Side-chain swaps in a minibinder against a DinB family protein

Target, a DinB family protein from Bacillota: MKKEILFQLDIVWQLFEYHCHDLSEKEAMWCKTFQGLQIRKSDDKWEADWPDTENYAIGPASIAWIMWHIIYWWKNVLRASKNKKTMAKEDVIWPGSVELAIDEIRKCHKEWIEFVEALSDEELNSEKMCKWPFEGQTMYSLILWLNVEFMKNVAEIGSVRFLYATIEQ

Starting minibinder, 84 residues: MTSDEILKKLEEALKTAKGFKKFLIKAEIKSVKIAQFIVKRKEEYQKDPEKAKKNKQFLLDVDRYVKNNLIFSHFSAGLGYILN

Here is the predicted structure of the unmutated complex.
Amino acid sequence: MKKEILFQLDIVWQLFEYHCHDLSEKEAMWCKTFQGLQIRKSDDKWEADWPDTENYAIGPASIAWIMWHIIYWWKNVLRASKNKKTMAKEDVIWPGSVELAIDEIRKCHKEWIEFVEALSDEELNSEKMCKWPFEGQTMYSLILWLNVEFMKNVAEIGSVRFLYATIEQ
Amino acid sequence: MTSDEILKKLEEALKTAKGFKKFLIKAEIKSVKIAQFIVKRKEEYQKDPEKAKKNKQFLLDVDRYVKNNLIFSHFSAGLGYILN
Repeated sequence: MKKEILFQLDIVWQLFEYHCHDLSEKEAMWCKTFQGLQIRKSDDKWEADWPDTENYAIGPASIAWIMWHIIYWWKNVLRASKNKKTMAKEDVIWPGSVELAIDEIRKCHKEWIEFVEALSDEELNSEKMCKWPFEGQTMYSLILWLNVEFMKNVAEIGSVRFLYATIEQ
Repeated sequence: MTSDEILKKLEEALKTAKGFKKFLIKAEIKSVKIAQFIVKRKEEYQKDPEKAKKNKQFLLDVDRYVKNNLIFSHFSAGLGYILN
């Protein structure tokens, strides 16, 4: 099963690279509705919108926000997996450009693959290694959950790109 | 353990799961089913010499399958992080 999970992640990774090909800053910051989740610059600091709920009054996110969300979850999963303190959402800073965000996600991907490949079967089935975002589950459960979150985010990026290309721009 | 054996274990655990754990098990079942689709679809492409050349089409098939089987948007953050 470890091979199948890593193969799944590899295919979704290829989709990430596919959907990020020729992605401009203008497209990445585009929201199809006014209420869309955004990456905003205030003073000299980038901040990501963080809603209190997930109801329909919140508009679909920009690609930049989706990339920030990928960085937030993946970076913190990596930190917790390495017994480091997780970062609050306010401390996970948008890198400043789409290109830099893609590079950060590539770094997360490489580090995660190395970490997962190094896990023994005992470590994969351990309920004591997963500390964040939940406890008492196996590392295997964490990897499956993270793959779902990444697949969702990659498909969201693709959906926005198809929409942007078909709306008269 | 095979992906079918893992699904059987997860589906059995789902019968008694509540709250956050139920949500997590549902996400895990989805992940395993998507992994099975990816492997099966790749094998189908490799059996046909003409399709074996079409990596882009294979990726787009996976993209469509994911879109049809997962709920998307900022809701993808999942119930688990909201509770933590």

The site is mostly helical. One target stretch presents Phe7, Gln8, Ile11, Gln14, Leu15, Tyr18 and His19, and another presents Ser141, Leu144, Trp145, Val148 and Met151, with loop residues such as Met1 and Phe134 nearby. The binder meets this surface mainly through its second and fourth helices.

All structures and binding effects here come from computation, and none from experiment. Every swap is in the binder, and each variant is built on and compared with the baseline, the best design so far.

Variant 1. V66I lengthens a helix 4 valine that rests against target Met151. The variant ranks higher and becomes the baseline. Ile66 keeps the contact, and binder Leu70 now also reaches Met151, although binder Leu59 leaves target Leu15. The extra carbon probably fills out the packing around the methionine while preserving valine's branched shape.

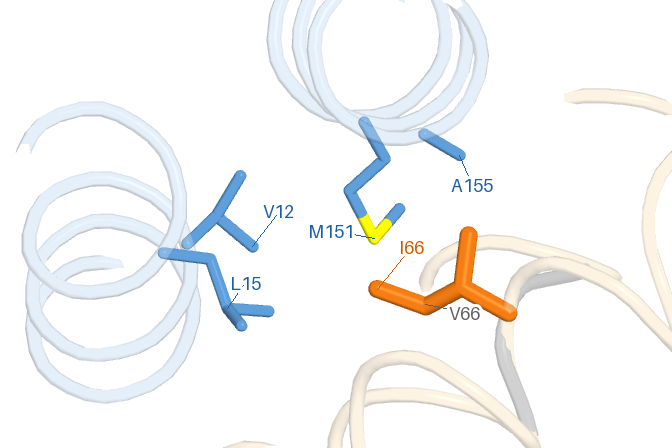
V66I beside target Leu15 and Met151, with the old side chain gray, the new one orange and target residues blue. Dashes in these pictures mark polar contacts in a single prediction; the text goes by what most predictions agree on, which may be fewer bonds.

Variant 2. I34M and V39T alter helix 2, where Ile34 lies against target Met151 and Val39 against target Phe7. The pair is predicted to bind more weakly and is dropped. Met34 still meets Met151, but Thr39 only grazes Phe7, and binder Phe72 loses target Ala155. A polar threonine may suit the aromatic ring less well, or a flexible methionine may pack less firmly; the two effects cannot be separated.

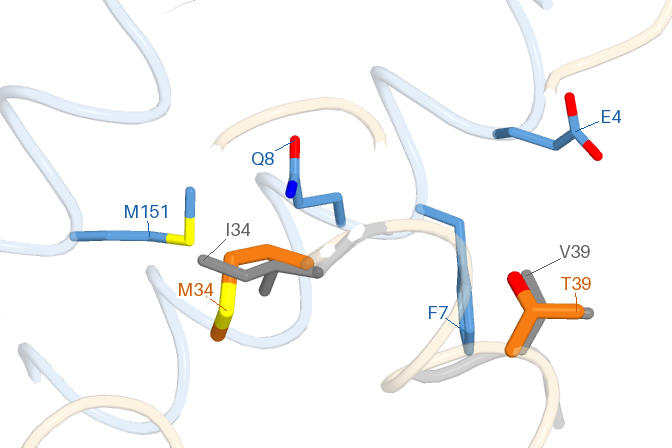
I34M and V39T with target Phe7 and Met151.

Variant 3. A77L enlarges a helix 5 alanine that touches target Trp65. The swap is predicted to be neutral, so Ala77 stays. Leu77 keeps Trp65 and adds target Pro51. There is evidently room for a larger side chain in the model, but the added contact brings no clear gain.

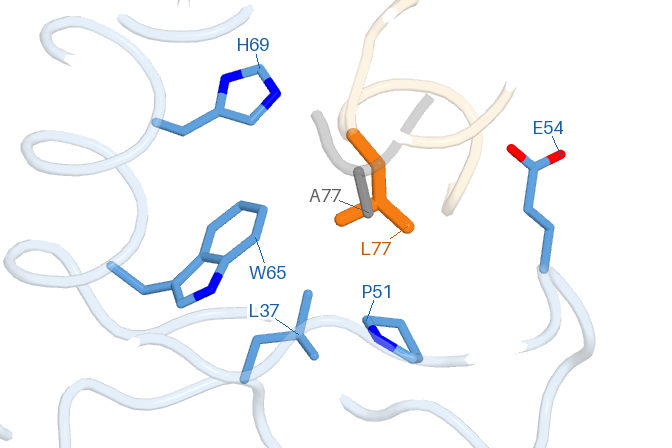
A77L with target Pro51 and Trp65.

Variant 4. A35I replaces a helix 2 alanine that sits against target Gln8, and N55H replaces a helix 4 asparagine hydrogen-bonded to target Gln14. The modelled interface improves, and both swaps join the baseline. Ile35 spreads across target Glu4, Ile5 and Gln8, while His55 preserves the bond to Gln14. The backbone of binder Ala77 also gains a hydrogen bond to target His69. Filling the space left by alanine is a plausible explanation, though neither swap is tested alone.

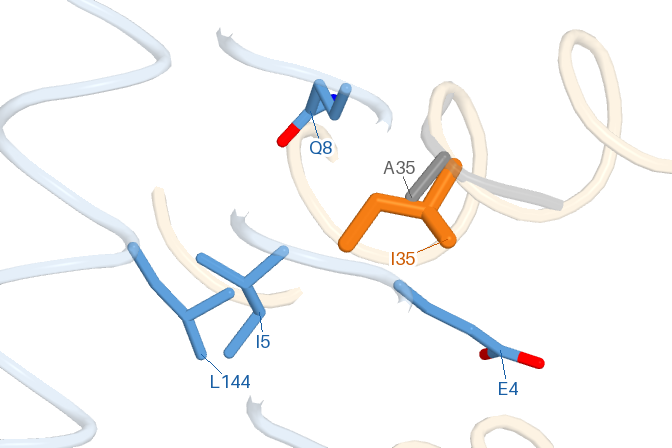
A35I with target Glu4, Ile5 and Gln8.

Variant 5. E28K reverses the charge of a helix 2 glutamate that hydrogen-bonds to target Ser141 and lies against target Leu144. It comes with I66L, at the contact with target Met151. This variant ranks far lower and is discarded. No reliable binding arrangement emerges, so there are no new contacts to read. Lysine may be a poor fit beside Ser141, or leucine's different branching may disturb the packing at Met151.

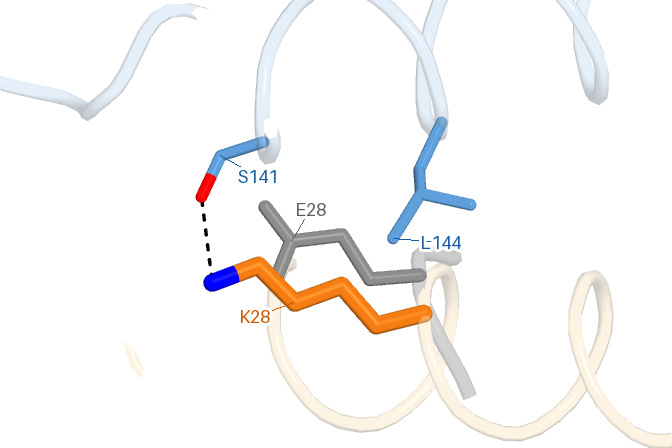
E28K with target Ser141 and Leu144.

Variant 6. M1K changes the binder's first residue, which only brushes target Met1, and I34L reshapes the side chain against target Met151. Predicted binding is much weaker, and the baseline stands. Lys1 remains marginal and Leu34 still touches Met151, so the contacts do not explain the drop. Both variants that replace Ile34 so far fare worse, hinting that its shape matters, but each carries a second swap.

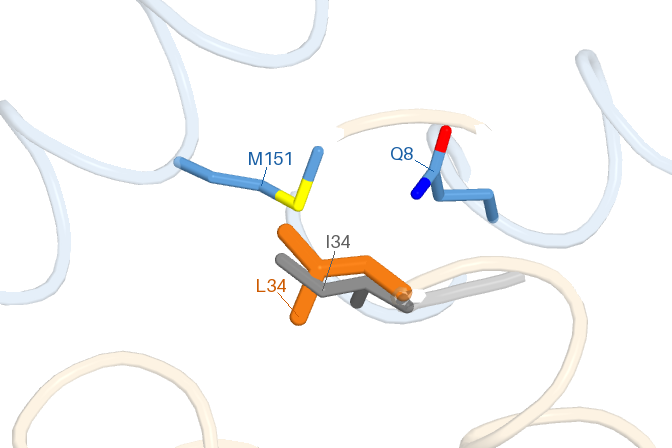
I34L with target Gln8 and Met151.

Variant 7. D63E extends a helix 4 aspartate that lies against target Leu15 and hydrogen-bonds to target His19. The swap is predicted to be deleterious and is not kept. Glu63 retains both interactions, but its neighbours rearrange: binder Leu60 loses target Tyr18, and binder Val62 gives up target Leu15 as binder Leu59 regains it. Binder His74 also picks up a hydrogen bond to the backbone of target Gly59. Accommodating the longer acid probably costs helix 4 some of its fit.

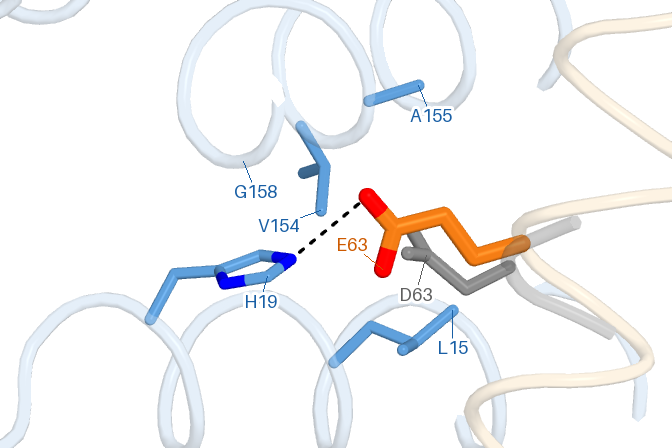
D63E with target Leu15 and His19.

Variant 8. F58Y adds a hydroxyl to a helix 4 ring that contacts target Ile11, and L79A trims a helix 5 leucine that skims target Glu54. The ranking is essentially unchanged, and neither swap is adopted. Tyr58 still meets Ile11, while Ala79 makes only faint contact with target His69. The ring seems to do the same job in either form, and Leu79 appears to contribute little, unless the two effects cancel.

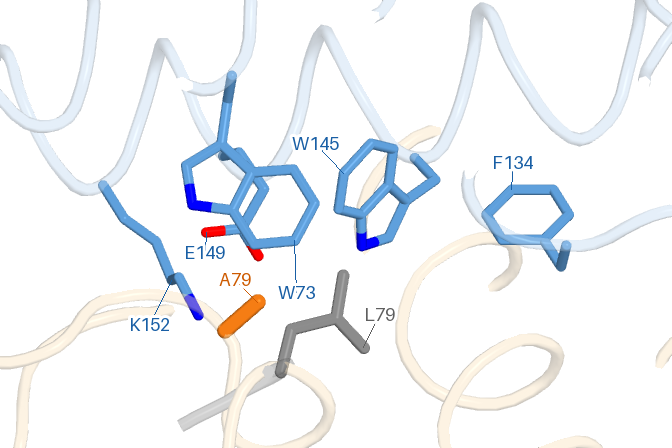
L79A with target Trp73, Phe134, Trp145, Glu149 and Lys152.

Variant 9. I6M changes a helix 1 isoleucine resting on target Met1. S31N changes a helix 2 serine that hydrogen-bonds to target Gln8 through both side chain and backbone, and also bonds to the backbone of target Leu144 while packing against that residue. The variant is predicted to bind more tightly and becomes the baseline. Met6 keeps Met1 and reaches target Tyr140. Asn31 loses serine's backbone bond to Gln8, but its side chain still links Gln8 with the Leu144 backbone, and it adds packing on target Val148. The first residues of the two chains also form a backbone hydrogen bond. Longer reach at either position could account for the gain.

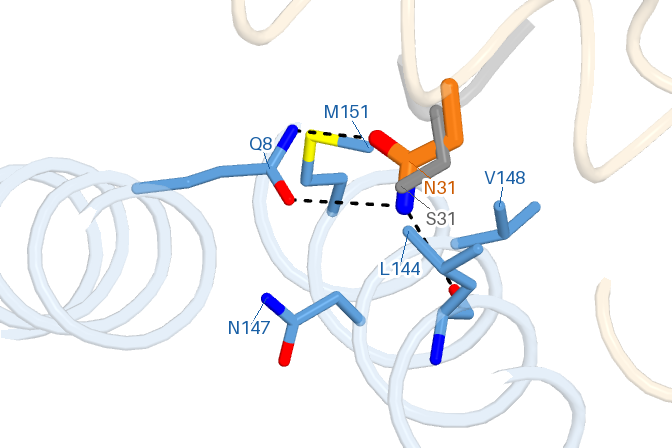
S31N with target Gln8, Leu144 and Val148.

Variant 10. S3T adds a methyl to a helix 1 serine touching target Met1. V39E puts an acid in place of a valine that, in this baseline, only grazes target Glu4 and Phe7. The modelled interface deteriorates sharply, and both swaps are rejected. Thr3 keeps its contact, while Glu39 presses against Glu4 and brings two negative charges close together. Repulsion is a likely contributor, although S3T may share the cost.

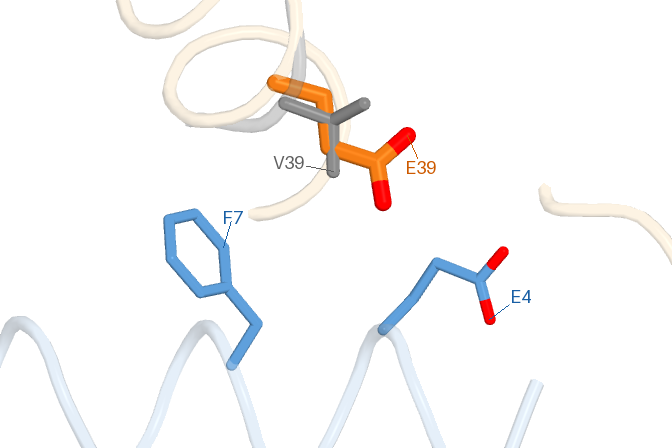
V39E with target Glu4 and Phe7.

Variant 11. V39E, at the same light contact with target Glu4 and Phe7, is paired with F72L, in a binder loop residue that no longer has a consistent target partner. The pair ranks far lower, leaving the baseline in place. The model finds no dependable placement for the binder. An acid near Glu4 may again be involved, and Phe72 could help support the binder's own fold, but no contacts are available to check either idea.

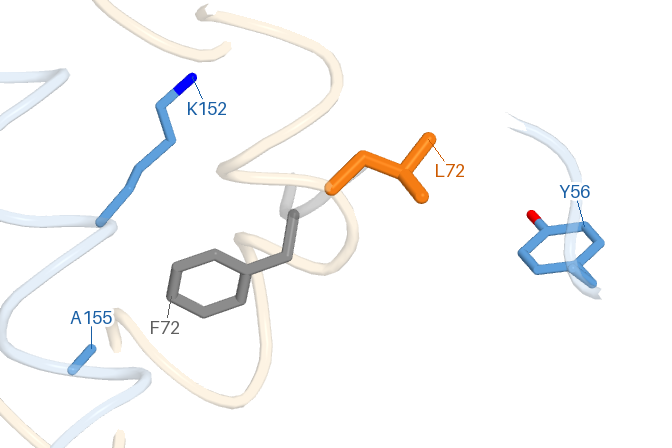
F72L with target Tyr56, Lys152 and Ala155.

Variant 12. V39E, replacing the valine at the edge of target Glu4 and Phe7, now accompanies K56L, in a helix 4 lysine that lies on target Tyr18. Weaker binding is predicted, and the variant is set aside. Leu56 keeps Tyr18 and binder Ile35 gains target Met1, but Glu39 again sits against Glu4. Leucine is a reasonable partner for an aromatic ring, so the acid is the likelier source of the loss.

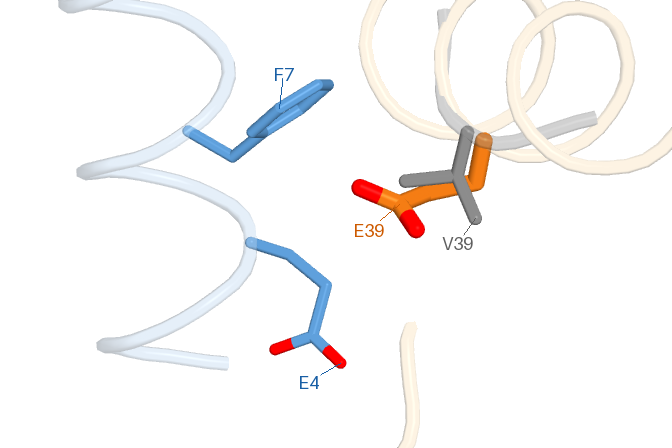
V39E beside Glu4 and Phe7 of the target.

Variant 13. V39E, near target Glu4 and Phe7, is combined with S76G, which removes a helix 5 side chain in light contact with target His69, Glu149 and Lys152. The combination is predicted to be deleterious and is not carried forward. Glu39 lies against Glu4, and Gly76 has no lasting target contact. Binder Ile35 gains target Met1 and binder Phe58 gains target Phe7, without making up the loss. Glycine may loosen the helix, but V39E fares poorly with every partner tried, which points to the acid as a shared liability.

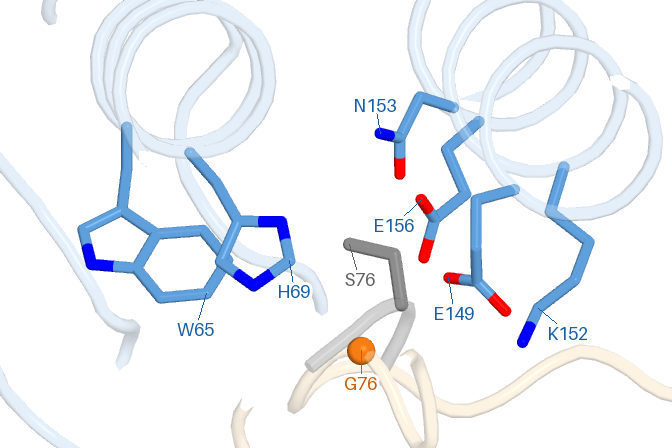
S76G with target His69, Glu149 and Lys152.

Variant 14. V32I enlarges a helix 2 valine set against target Met1 and Leu144. D63L replaces the aspartate that touches target Leu15 and bonds to target His19. The variant falls far below the baseline in rank and is dropped. Its position on the target is uncertain. Leucine cannot supply the hydrogen bond to His19, and isoleucine may crowd position 32; either could contribute.

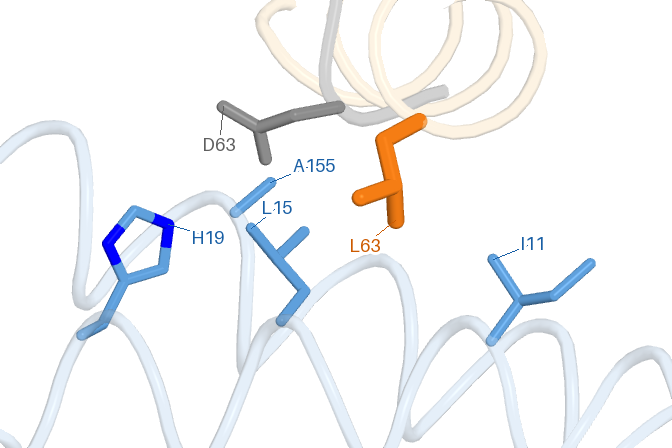
D63L with target Leu15 and His19.

Variant 15. V32A shrinks the valine against target Met1 and Leu144, while I34L changes the isoleucine against target Met151. The prediction is for much weaker binding, so neither is kept. No trustworthy bound model results. Alanine may leave a gap, and I34L has now appeared in two large losses. Variants with either a larger or a smaller residue at 32 do badly, suggesting a snug fit, though both include another suspect swap.

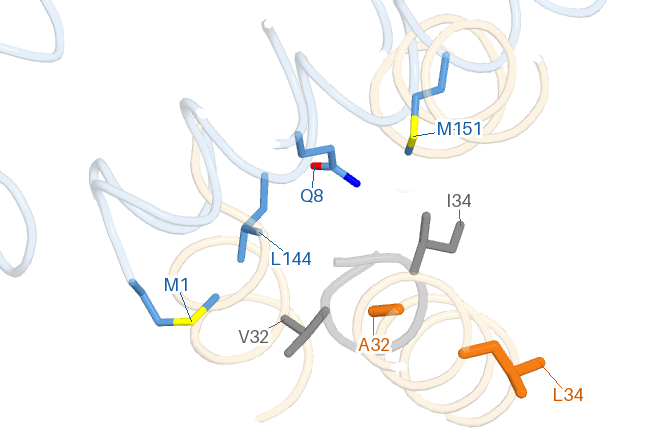
I34L and V32A with target Met1, Leu144 and Met151, shown with the two designs superimposed.

Variant 16. I38T puts a smaller, polar residue in place of a helix 2 isoleucine lying on target Phe7 and Gln8. L79E adds charge at a leucine that now just brushes target Trp145. The modelled interface deteriorates greatly, and the baseline is retained. The binder shifts on the target, with Thr38 making no stable contact and Glu79 lying against target Trp50. Losing the hydrophobic cover on Phe7 may release helix 2, although the new charge could also drive the shift.

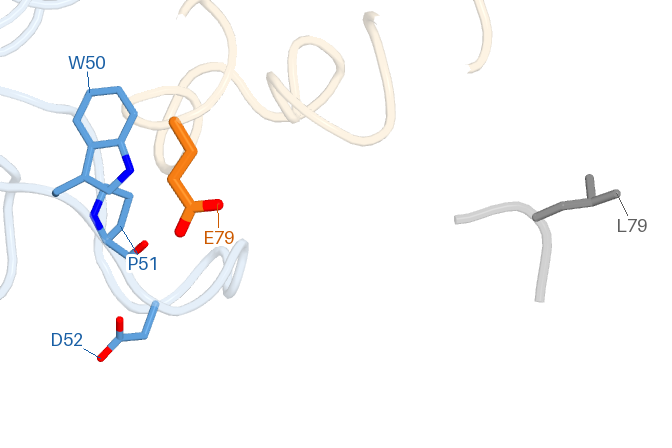
L79E with target Trp50, Pro51 and Asp52, shown with the two binders superimposed.

Variant 17. E28L replaces the glutamate that bonds to target Ser141 and touches target Leu144, and D63E lengthens the aspartate at target Leu15 and His19. Together they are predicted to be neutral, and the baseline is unchanged. Leu28 gives up the hydrogen bond but packs against Ser141, Leu144 and target Trp145. Glu63 keeps its partners, binder Leu60 again loses target Tyr18, and binder Ile35 gains target Met1. Since D63E alone ranks lower on an earlier baseline, leucine's packing may be offsetting it. The Ser141 bond appears dispensable.

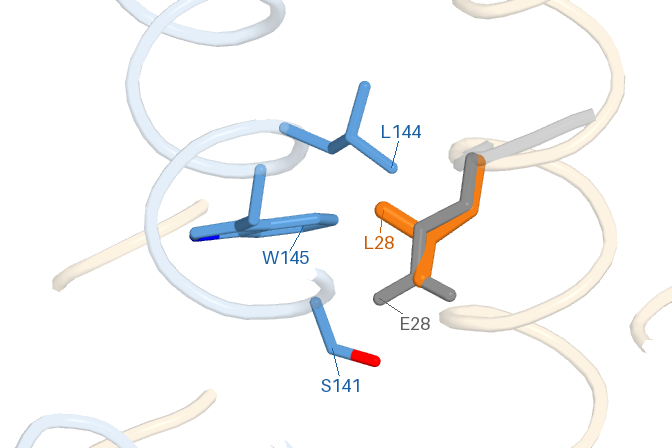
E28L with target Ser141, Leu144 and Trp145.

The best design is variant 9, which carries I6M, S31N, A35I, N55H and V66I. It ranks far higher than the starting binder, and its interface is predicted with confidence.

Final sequence: MTSDEMLKKLEEALKTAKGFKKFLIKAEIKNVKIIQFIVKRKEEYQKDPEKAKKHKQFLLDVDRYIKNNLIFSHFSAGLGYILN

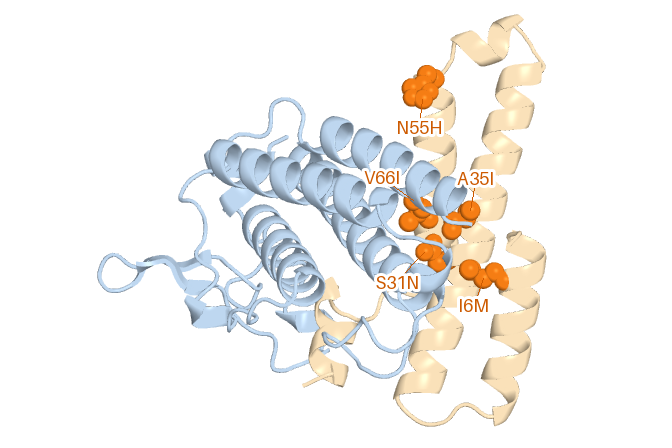
The final complex, with the target pale blue, the binder pale orange and side chains that differ from the start as orange spheres.

For this target, the predictions favor close hydrophobic packing from binder helices 2 and 4. Isoleucine at 66, the only gain traced to a single swap, joins Ile34 and Leu70 around target Met151. Binder Ile35 and Ile38 cover the target helix from Glu4 to Gln8, Val32 meets target Met1 and Leu144, and Met6 extends to target Tyr140. Binder Phe58, Leu59 and Val62 cover target Ile11, while Phe20 and Leu24 lie against target Phe134.

The favored polar contacts are binder Asn31 bridging target Gln8 and the Leu144 backbone, binder His55 bonding to target Gln14, and the short binder Asp63 bonding to target His19. Binder position 28 appears to accept glutamate or leucine, 58 either phenylalanine or tyrosine, and 77 alanine or leucine.

The predictions argue against an acid at binder position 39, next to target Glu4, and against lengthening Asp63. With less certainty, because the swaps come in pairs, they also disfavor replacing binder Ile34, resizing Val32, making Ile38 polar, or introducing lysine at 28 or leucine at 63 or 66.